# Interface changes in a minibinder against a RelE/ParE family toxin

The target was a bacterial RelE/ParE family toxin from a type II toxin-antitoxin system: MIRSFKDKTTEAVSTGKAPKGFPADLLRTAQRKLFMLDNATELMDLGVPPGNRLEALKGDRAGQYSIRINEQFRVCFRWTDGGADDVEITDYH

The starting design was a minibinder of 93 residues: SGLYDEHLNIVKNEGPTPLEISGIYIEASAYIEDLFSKGVTKRQVREFVSFSRKLARELKKLLAKTKDPEDREYLQDMIAWAYILVKKYSRFL

This is the structural model for those sequences.
Amino acid sequence: MIRSFKDKTTEAVSTGKAPKGFPADLLRTAQRKLFMLDNATELMDLGVPPGNRLEALKGDRAGQYSIRINEQFRVCFRWTDGGADDVEITDYH
Amino acid sequence: SGLYDEHLNIVKNEGPTPLEISGIYIEASAYIEDLFSKGVTKRQVREFVSFSRKLARELKKLLAKTKDPEDREYLQDMIAWAYILVKKYSRFL
Repeated sequence: MIRSFKDKTTEAVSTGKAPKGFPADLLRTAQRKLFMLDNATELMDLGVPPGNRLEALKGDRAGQYSIRINEQFRVCFRWTDGGADDVEITDYH
Repeated sequence: SGLYDEHLNIVKNEGPTPLEISGIYIEASAYIEDLFSKGVTKRQVREFVSFSRKLARELKKLLAKTKDPEDREYLQDMIAWAYILVKKYSRFL
């Protein structure tokens, strides 16, 4: 379950709205990843789809995880007590 | 539900794009969650679980005839997620 979003762009995408400037070709994939995050009951559920590339982040994002949207974008989040917080679509190379 | 059959036919008969497959998951998940908000019946939950199993089977058939590595990875992710949905909603039966 998603409990909070870090920004309004990610929240809009989760409802199927394409904010101005958001790549239209990413909308359905991003929404799909956000739906997976909202429907996961355990963190490891997010690691089952191999394309998610579930990763524990380091450095400035220590304590966060990410799942892949494509080569350039990921969904970053914190995971506690069966839920996700500070959910953010991030440009990540 | 007619929604589920319509979505399964898209996968069976129309060679769907990744965008269309993502849309199926988004719409079907929104539908079952709306039923939960209104007082879902066990029959409605069983129907969604059956749909999710059938969707996985149809996507496996599509995977078997898909050669592009990126399309194959996408289909493998979607098959895996169909079984996560089966696991999640079978808890309510």

The site centred on a helical stretch of the target, with basic Arg28, Arg32 and Lys33 beside hydrophobic Phe35 and Met36. It extended to acidic Asp45 and a loop containing Val48, Pro49 and Gly51. Binder helix 2 lay against target Arg28, Gln31 and Phe35, while helix 4 covered the rest.

All structures and binding effects described here were predicted computationally, and none was measured in an experiment. Each trial was made from, and compared with, the best design so far, called the template.

## The two contacting helices

Trial 1 introduced D77L, and predicted affinity was much lower. Binder Asp77 had formed a salt bridge with target Lys33 and a hydrogen bond to the Gly51 backbone, while resting against Pro49. Leucine is similar in size but can make neither polar interaction, which may explain why the variant could not be placed reliably on the target. The starting design remained the template.

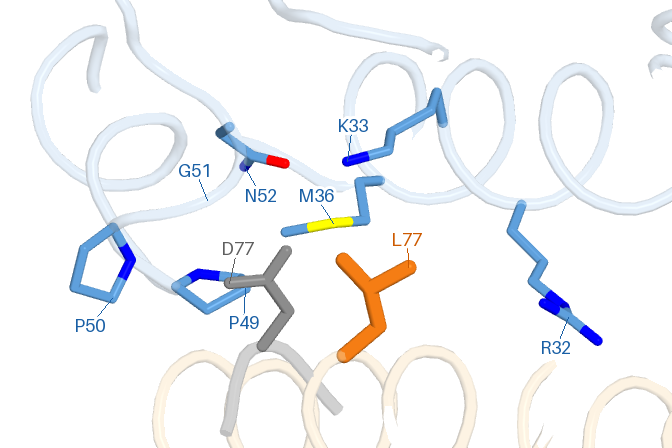
D77L near target Arg32, Lys33 and Gly51, with the old side chain in gray, the new one in orange and target residues in blue. In every panel, a dashed line is a polar contact in that particular model; some don't hold up in repeat predictions, and the text doesn't count them.

Trial 2 introduced S22L, which gave much higher predicted affinity. Binder Ser22 had only grazed target Arg28 and Arg32, whereas leucine lay against Gln31, Arg32 and Phe35. Binder Tyr25 also gained contact with target Phe35, and binder Trp81 with target Asn39 and Ala40. The larger nonpolar side chain probably filled an underused space, outweighing a salt bridge and a hydrogen bond lost elsewhere. S22L was carried forward.

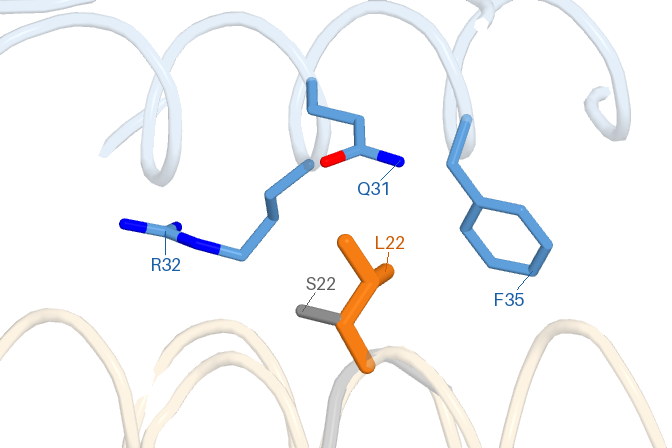
S22L beside target Gln31, Arg32 and Phe35, with the old binder superposed on the new pose.

With E73Q/I84W in trial 3, predicted affinity was far lower. In the template, binder Glu73 had paired with target Arg68, and binder Ile84 had fitted against target Asp45, Val48 and Pro49. The variant had no dependable binding mode and was dropped. Either the lost charge or the bulk of tryptophan could have been responsible.

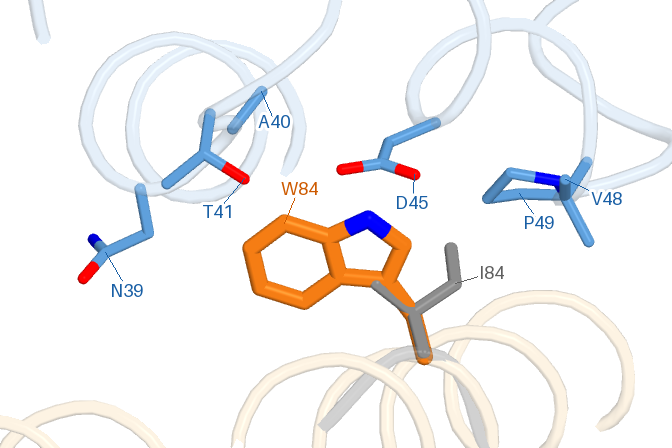
I84W near target Asp45, Val48 and Pro49, with the variant superposed on the template's pose.

Trial 4 combined D77Y/W81Y, and predicted affinity fell sharply. Binder Asp77 had formed salt bridges with target Arg32 and Lys33, while binder Trp81 had covered target Met36, Asn39, Ala40 and Pro49. No trustworthy complex emerged with the two tyrosines. As in trial 1, removing an acid from a basic patch was a plausible cause, although the change at position 81 may have contributed.

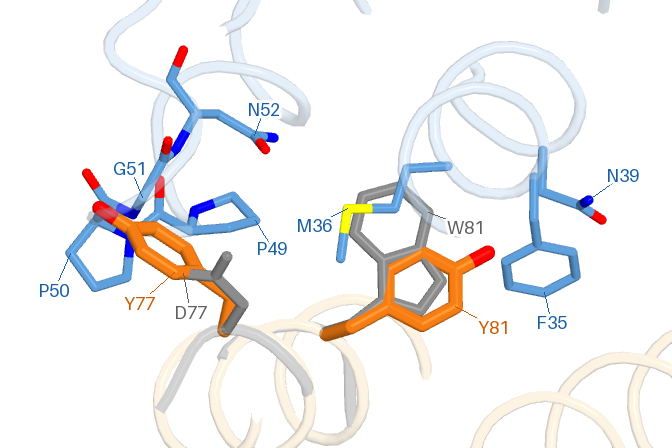
D77Y/W81Y near target Phe35, Met36 and Pro49, with the variant superposed on the template's pose.

## The beginning of helix 2

In trial 5, L19D left predicted affinity about the same. Binder Leu19 had made only slight contact with target Gln31, and aspartate instead reached Arg28 and formed a salt bridge. An exposed ion pair may repay little more than the cost of displacing water from its charges. The template kept Leu19.

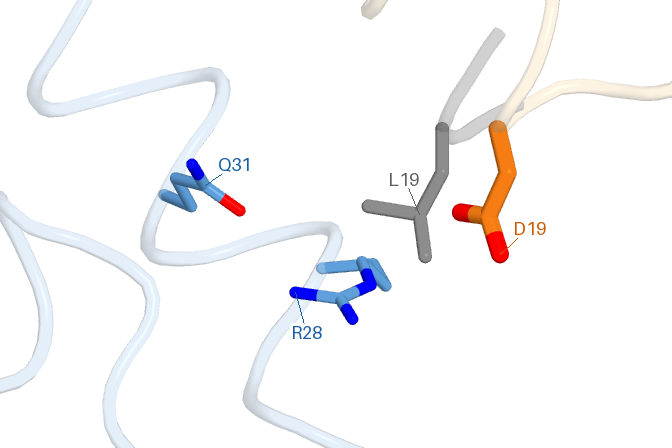
L19D beside target Arg28 and Gln31.

The changes in trial 6, P18F/L55F, gave much lower predicted affinity. Binder Pro18 had just brushed target Arg28, and binder Leu55, in helix 3, had made no lasting contact with the target. Neither phenylalanine engaged it. Binder Leu22 lost its contact with target Arg32, as did binder Ile84 with target Val48. The bulky rings may have disturbed the binder's own structure, but the contacts did not establish a cause.

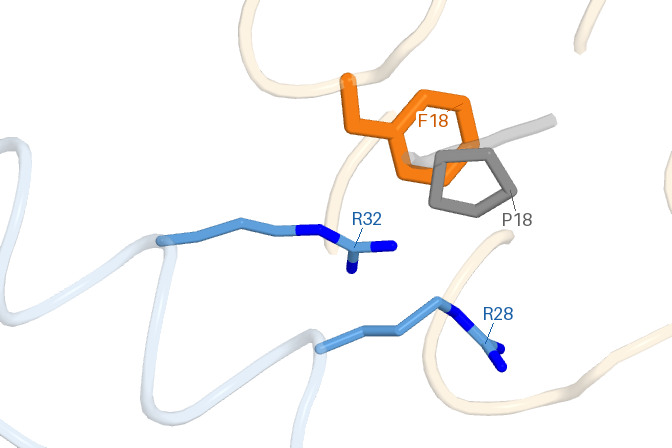
P18F near target Arg28 and Arg32.

## Around target Asp45 and Phe35

Trial 7 tested I84P, and predicted affinity was far below that of the template. Proline kept none of binder Ile84's contacts with target Asp45, Val48 and Pro49. The binder shifted, and its Tyr25 left target Phe35. Proline lacks the backbone amide hydrogen that helices rely on, so distortion of helix 4 probably added to the loss of packing.

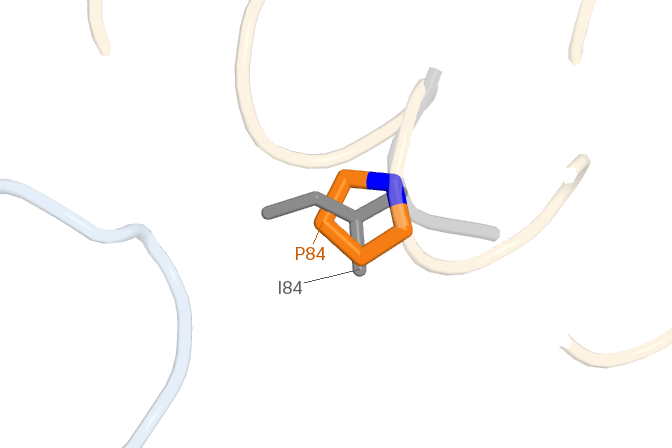
I84P, with the old binder superposed on the new pose.

For S29D/Q76M in trial 8, predicted affinity was essentially unchanged. Binder Ser29 had touched target Phe35, whereas Asp29 sat near the like charge of target Asp45. Binder Gln76 had scarcely reached target Pro50, and methionine found no stable partner. In a shifted pose, binder Leu19, Leu22 and Ile26 met target Phe35, Met36 and Asn39, respectively, perhaps offsetting the repulsion and lost contacts. Neither change was kept.

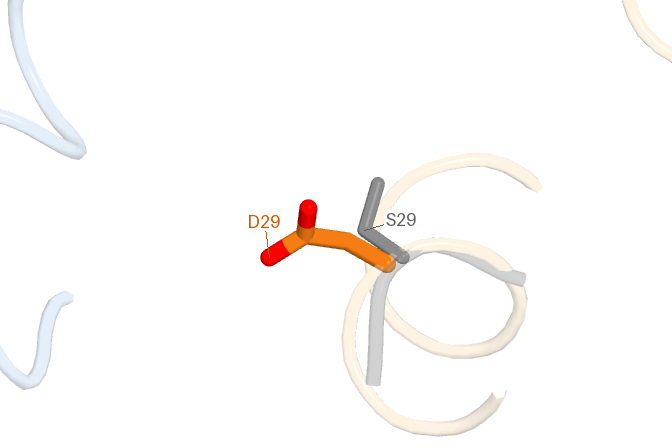
S29D, with the old binder superposed on the new pose.

Trial 9, L22F, made no appreciable difference to predicted affinity. Phenylalanine lay against the same target residues as leucine: Gln31, Arg32 and Phe35. Elsewhere, helix 4 gained contacts with target Met36, but binder Asp77 lost its hydrogen bond to target Gly51. The position appeared to accept either hydrophobic shape, with no reward for extra size, and Leu22 stayed.

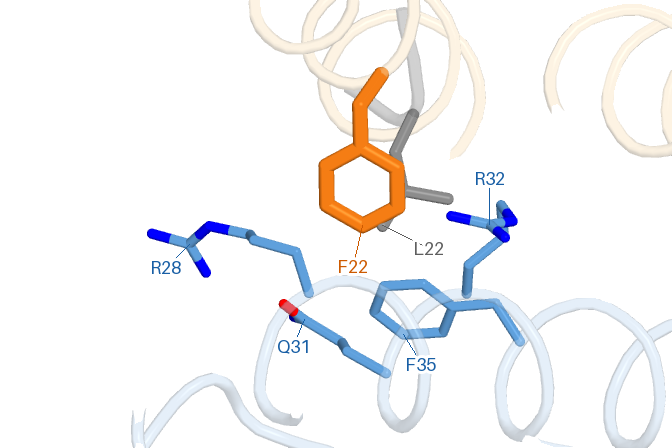
L22F among target Arg28, Gln31, Arg32 and Phe35.

## The edge at target Asn39 and Thr41

In trial 10, K88H gave higher predicted affinity. Binder Lys88 had contacted target Thr41 and formed a hydrogen bond to the Asn39 backbone. Histidine kept only the Thr41 contact in this model, so the contacts did not account for the gain. A compact, mostly neutral ring may have suited this edge better than a flexible, charged chain. The variant became the template.

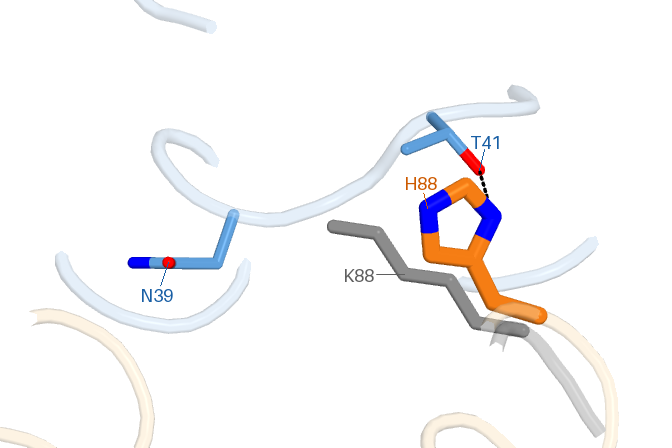
K88H beside target Asn39 and Thr41.

## The middle of helix 2

Trial 11 made the change Y25V, and predicted affinity was much lower. Both the binder's tyrosine and the valine contacted target Phe35, although binder Trp81 lost target Pro49 in the variant. Valine offers less surface to an aromatic ring and is less favorable in a helix. Either property may have mattered with this template's surrounding residues, and Tyr25 was retained.

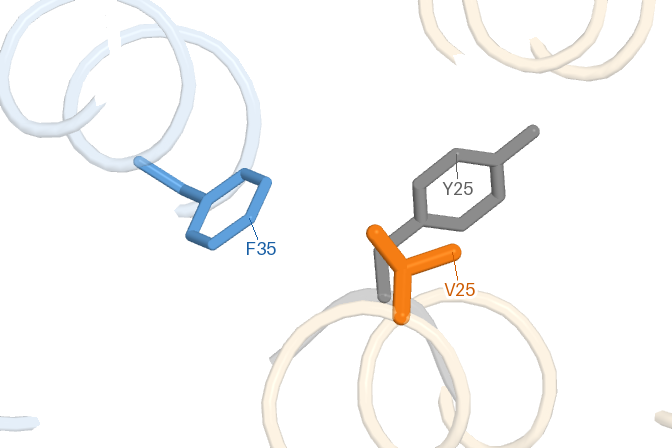
Y25V beside target Phe35.

With Y25V/I26Y/S29A in trial 12, predicted affinity was lower than the template's. Binder Ile26 had touched only target Phe35, while tyrosine also reached Met36 and Asn39. Binder Val25 and Ala29, however, made no persistent contact, and the binder moved, breaking the salt bridge from its Asp77 to target Lys33. The added aromatic surface apparently did not make up for these losses.

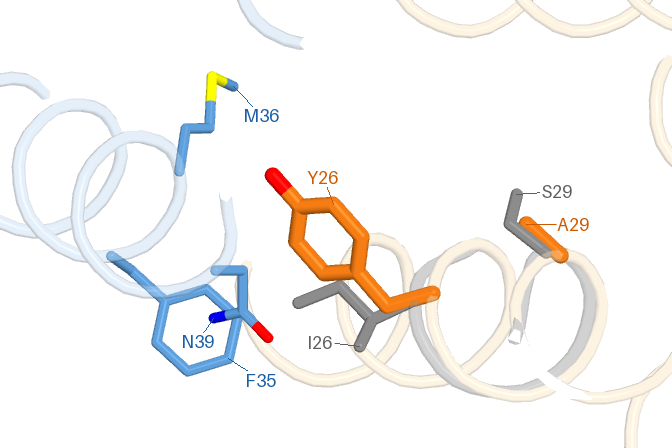
I26Y/S29A near target Phe35, Met36 and Asn39, with the old binder superposed on the new pose.

Trial 13 introduced S29E and lowered predicted affinity greatly. Binder Ser29 had sat at the fringe of target Phe35 and Asn39. Glutamate found no partner, and the pose changed, taking binder Leu22 off target Gln31 and Arg32, and binder Tyr25 off target Phe35. Both acids tried at position 29 came with a shift, suggesting that negative charge fitted poorly there, although the aspartate variant had escaped a net penalty.

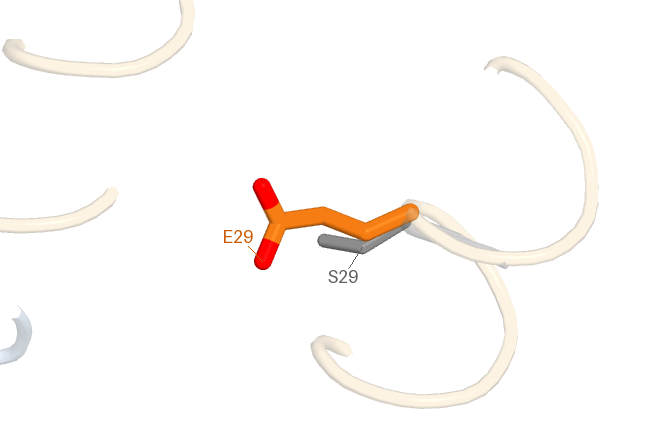
S29E, with the old binder superposed on the new pose.

In trial 14, Y25I/I26L/R91N gave far lower predicted affinity. Binder positions 25 and 26 both lost target Phe35, with Leu26 meeting target Asn39 instead as the binder moved. Asparagine also removed the salt bridge between binder Arg91 and target Glu42. The hydrophobic and electrostatic losses could not be separated, and the template stood.

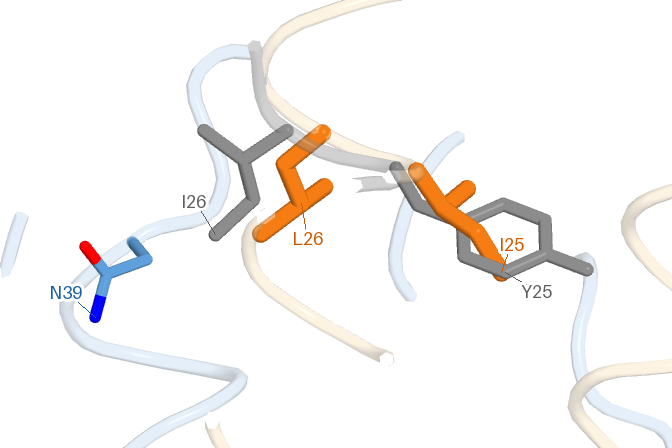
Y25I/I26L near target Asn39, with the old binder superposed on the new pose.

## Target Arg28 and Arg32

Trial 15 paired L19Q/M78E, and predicted affinity dropped steeply. Binder Leu19 had been marginal to the interface, while binder Met78 had lain against target Arg32. Although glutamate might seem a natural partner for arginine, the variant yielded no reliable pose. Position 78 may have needed nonpolar contact with the arginine's stem, but M78E was not tested alone.

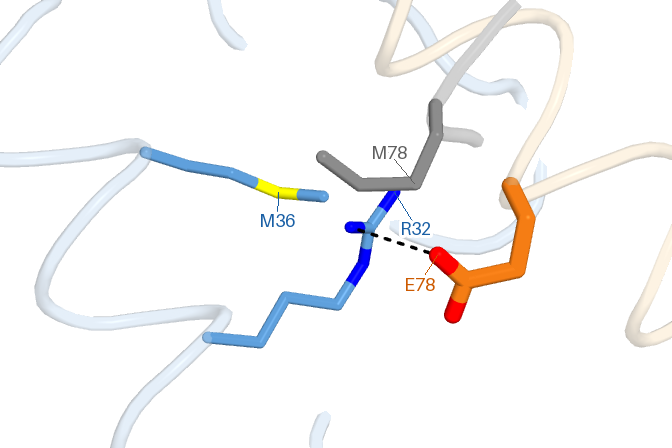
M78E near target Arg32 and Met36.

Trial 16 paired L19D/G23D, and predicted affinity was higher. Binder Leu19 and Gly23 had offered little or no contact, whereas both aspartates formed salt bridges with target Arg28, and binder Asp19 added a backbone hydrogen bond to it. Since L19D alone had been neutral on an earlier template, the gain probably came from binder Asp23 or from the two acids holding the arginine together. Both changes entered the template.

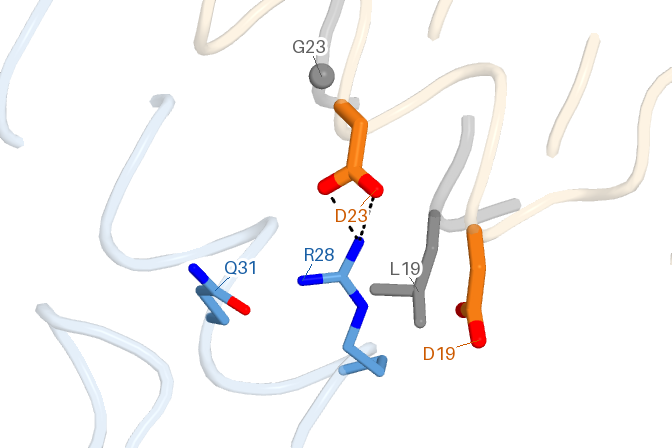
L19D/G23D beside target Arg28 and Gln31.

## The centre, from target Gln31 to Met36

For Y25V/Y74A/W81I in trial 17, predicted affinity rose. Binder Val25 still touched target Phe35, while binder Ala74 gave up most of tyrosine's contact with target Arg32. Binder Trp81 had spread across target Met36, Asn39, Ala40, Asp45 and Pro49, whereas isoleucine sat on Phe35 and Met36. Binder Asp77 gained packing against target Arg32 and Met36, although binder Asp19 lost its salt bridge.

The smaller side chains may together have let the helices settle more closely on the target. No single change could be credited, and Y25V alone had been strongly unfavorable in trial 11, so its effect probably depended on its neighbors. All three were carried forward.

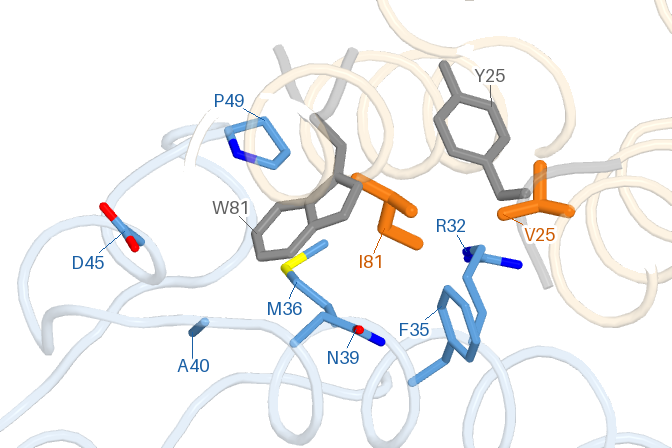
Y25V/W81I near target Phe35, Met36, Asn39 and Pro49.

Trial 18 combined L22Y/D77V/M78S, giving lower predicted affinity. Binder Tyr22 kept leucine's contacts and added target Phe35 and a hydrogen bond to the Gln31 backbone. Binder Val77 lay against target Arg32 and Lys33 but could not replace aspartate's salt bridges, and binder Ser78 largely lost methionine's contact with Arg32. The losses on helix 4 seemed to outweigh the new contacts, and the variant was set aside.

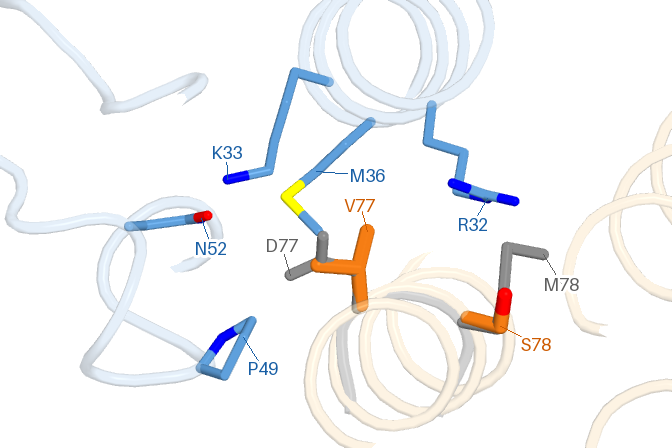
D77V/M78S near target Arg32, Lys33, Met36 and Pro49.

In trial 19, L22Y alone left predicted affinity level with the template's. Like leucine, the binder's tyrosine rested on target Gln31 and Arg32, and its added hydrogen bond to the Gln31 backbone brought no clear benefit. This pointed to D77V, M78S or both as the source of the loss in trial 18. Leu22 was retained.

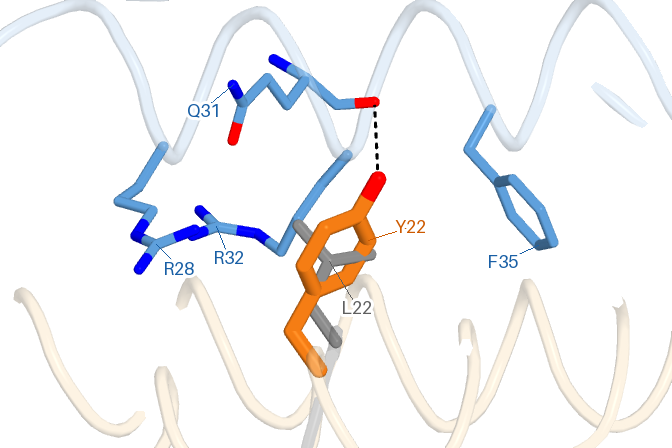
L22Y among target Arg28, Gln31, Arg32 and Phe35.

## The whole interface

The best design was that of trial 17, with much higher predicted affinity than the start and a confidently modelled interface. It carried L19D/S22L/G23D/Y25V/Y74A/W81I/K88H.

Its sequence was: SGLYDEHLNIVKNEGPTPDEILDIVIEASAYIEDLFSKGVTKRQVREFVSFSRKLARELKKLLAKTKDPEDREALQDMIAIAYILVKHYSRFL

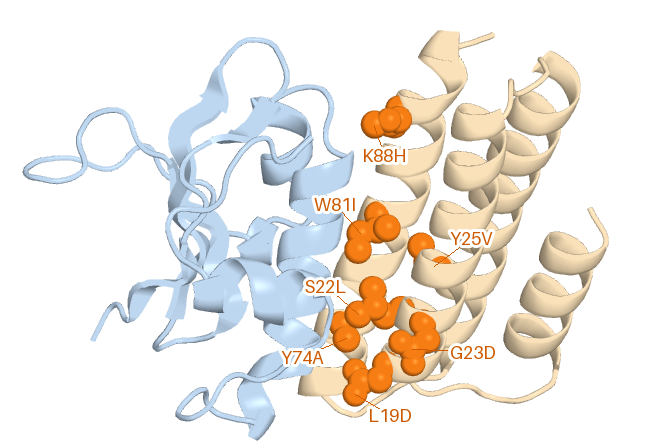
The final complex, with the target in pale blue, the binder in pale orange and side chains that differ from the start as orange spheres.

The predictions favored a binder that met the target's basic residues with acids and covered the neighboring surface with nonpolar side chains. Binder Asp77 paired with target Arg32 and Lys33, and every variant lacking it had lower predicted affinity. Aspartates at binder positions 19 and 23 were favored together opposite target Arg28. Binder position 22 called for a sizeable hydrophobic residue, with leucine, phenylalanine and tyrosine performing comparably.

In the best design, binder Val25, Ile26, Ile81, Ile84 and Leu85 covered the patch around target Phe35 and Met36, and binder Met78 lay on target Arg32. At the edge, histidine was preferred to lysine at binder position 88. Binder Glu73 paired with target Arg68, and binder Lys87, which was never varied, with target Glu42 and Asp45.

The predictions disfavored proline at binder position 84, glutamate at 29, and valine at 25 without the accompanying changes at 74 and 81. Less certainly, because they were tested only in combinations, they also argued against tryptophan at 84, phenylalanines at 18 and 55, and acidic or small polar residues at 78.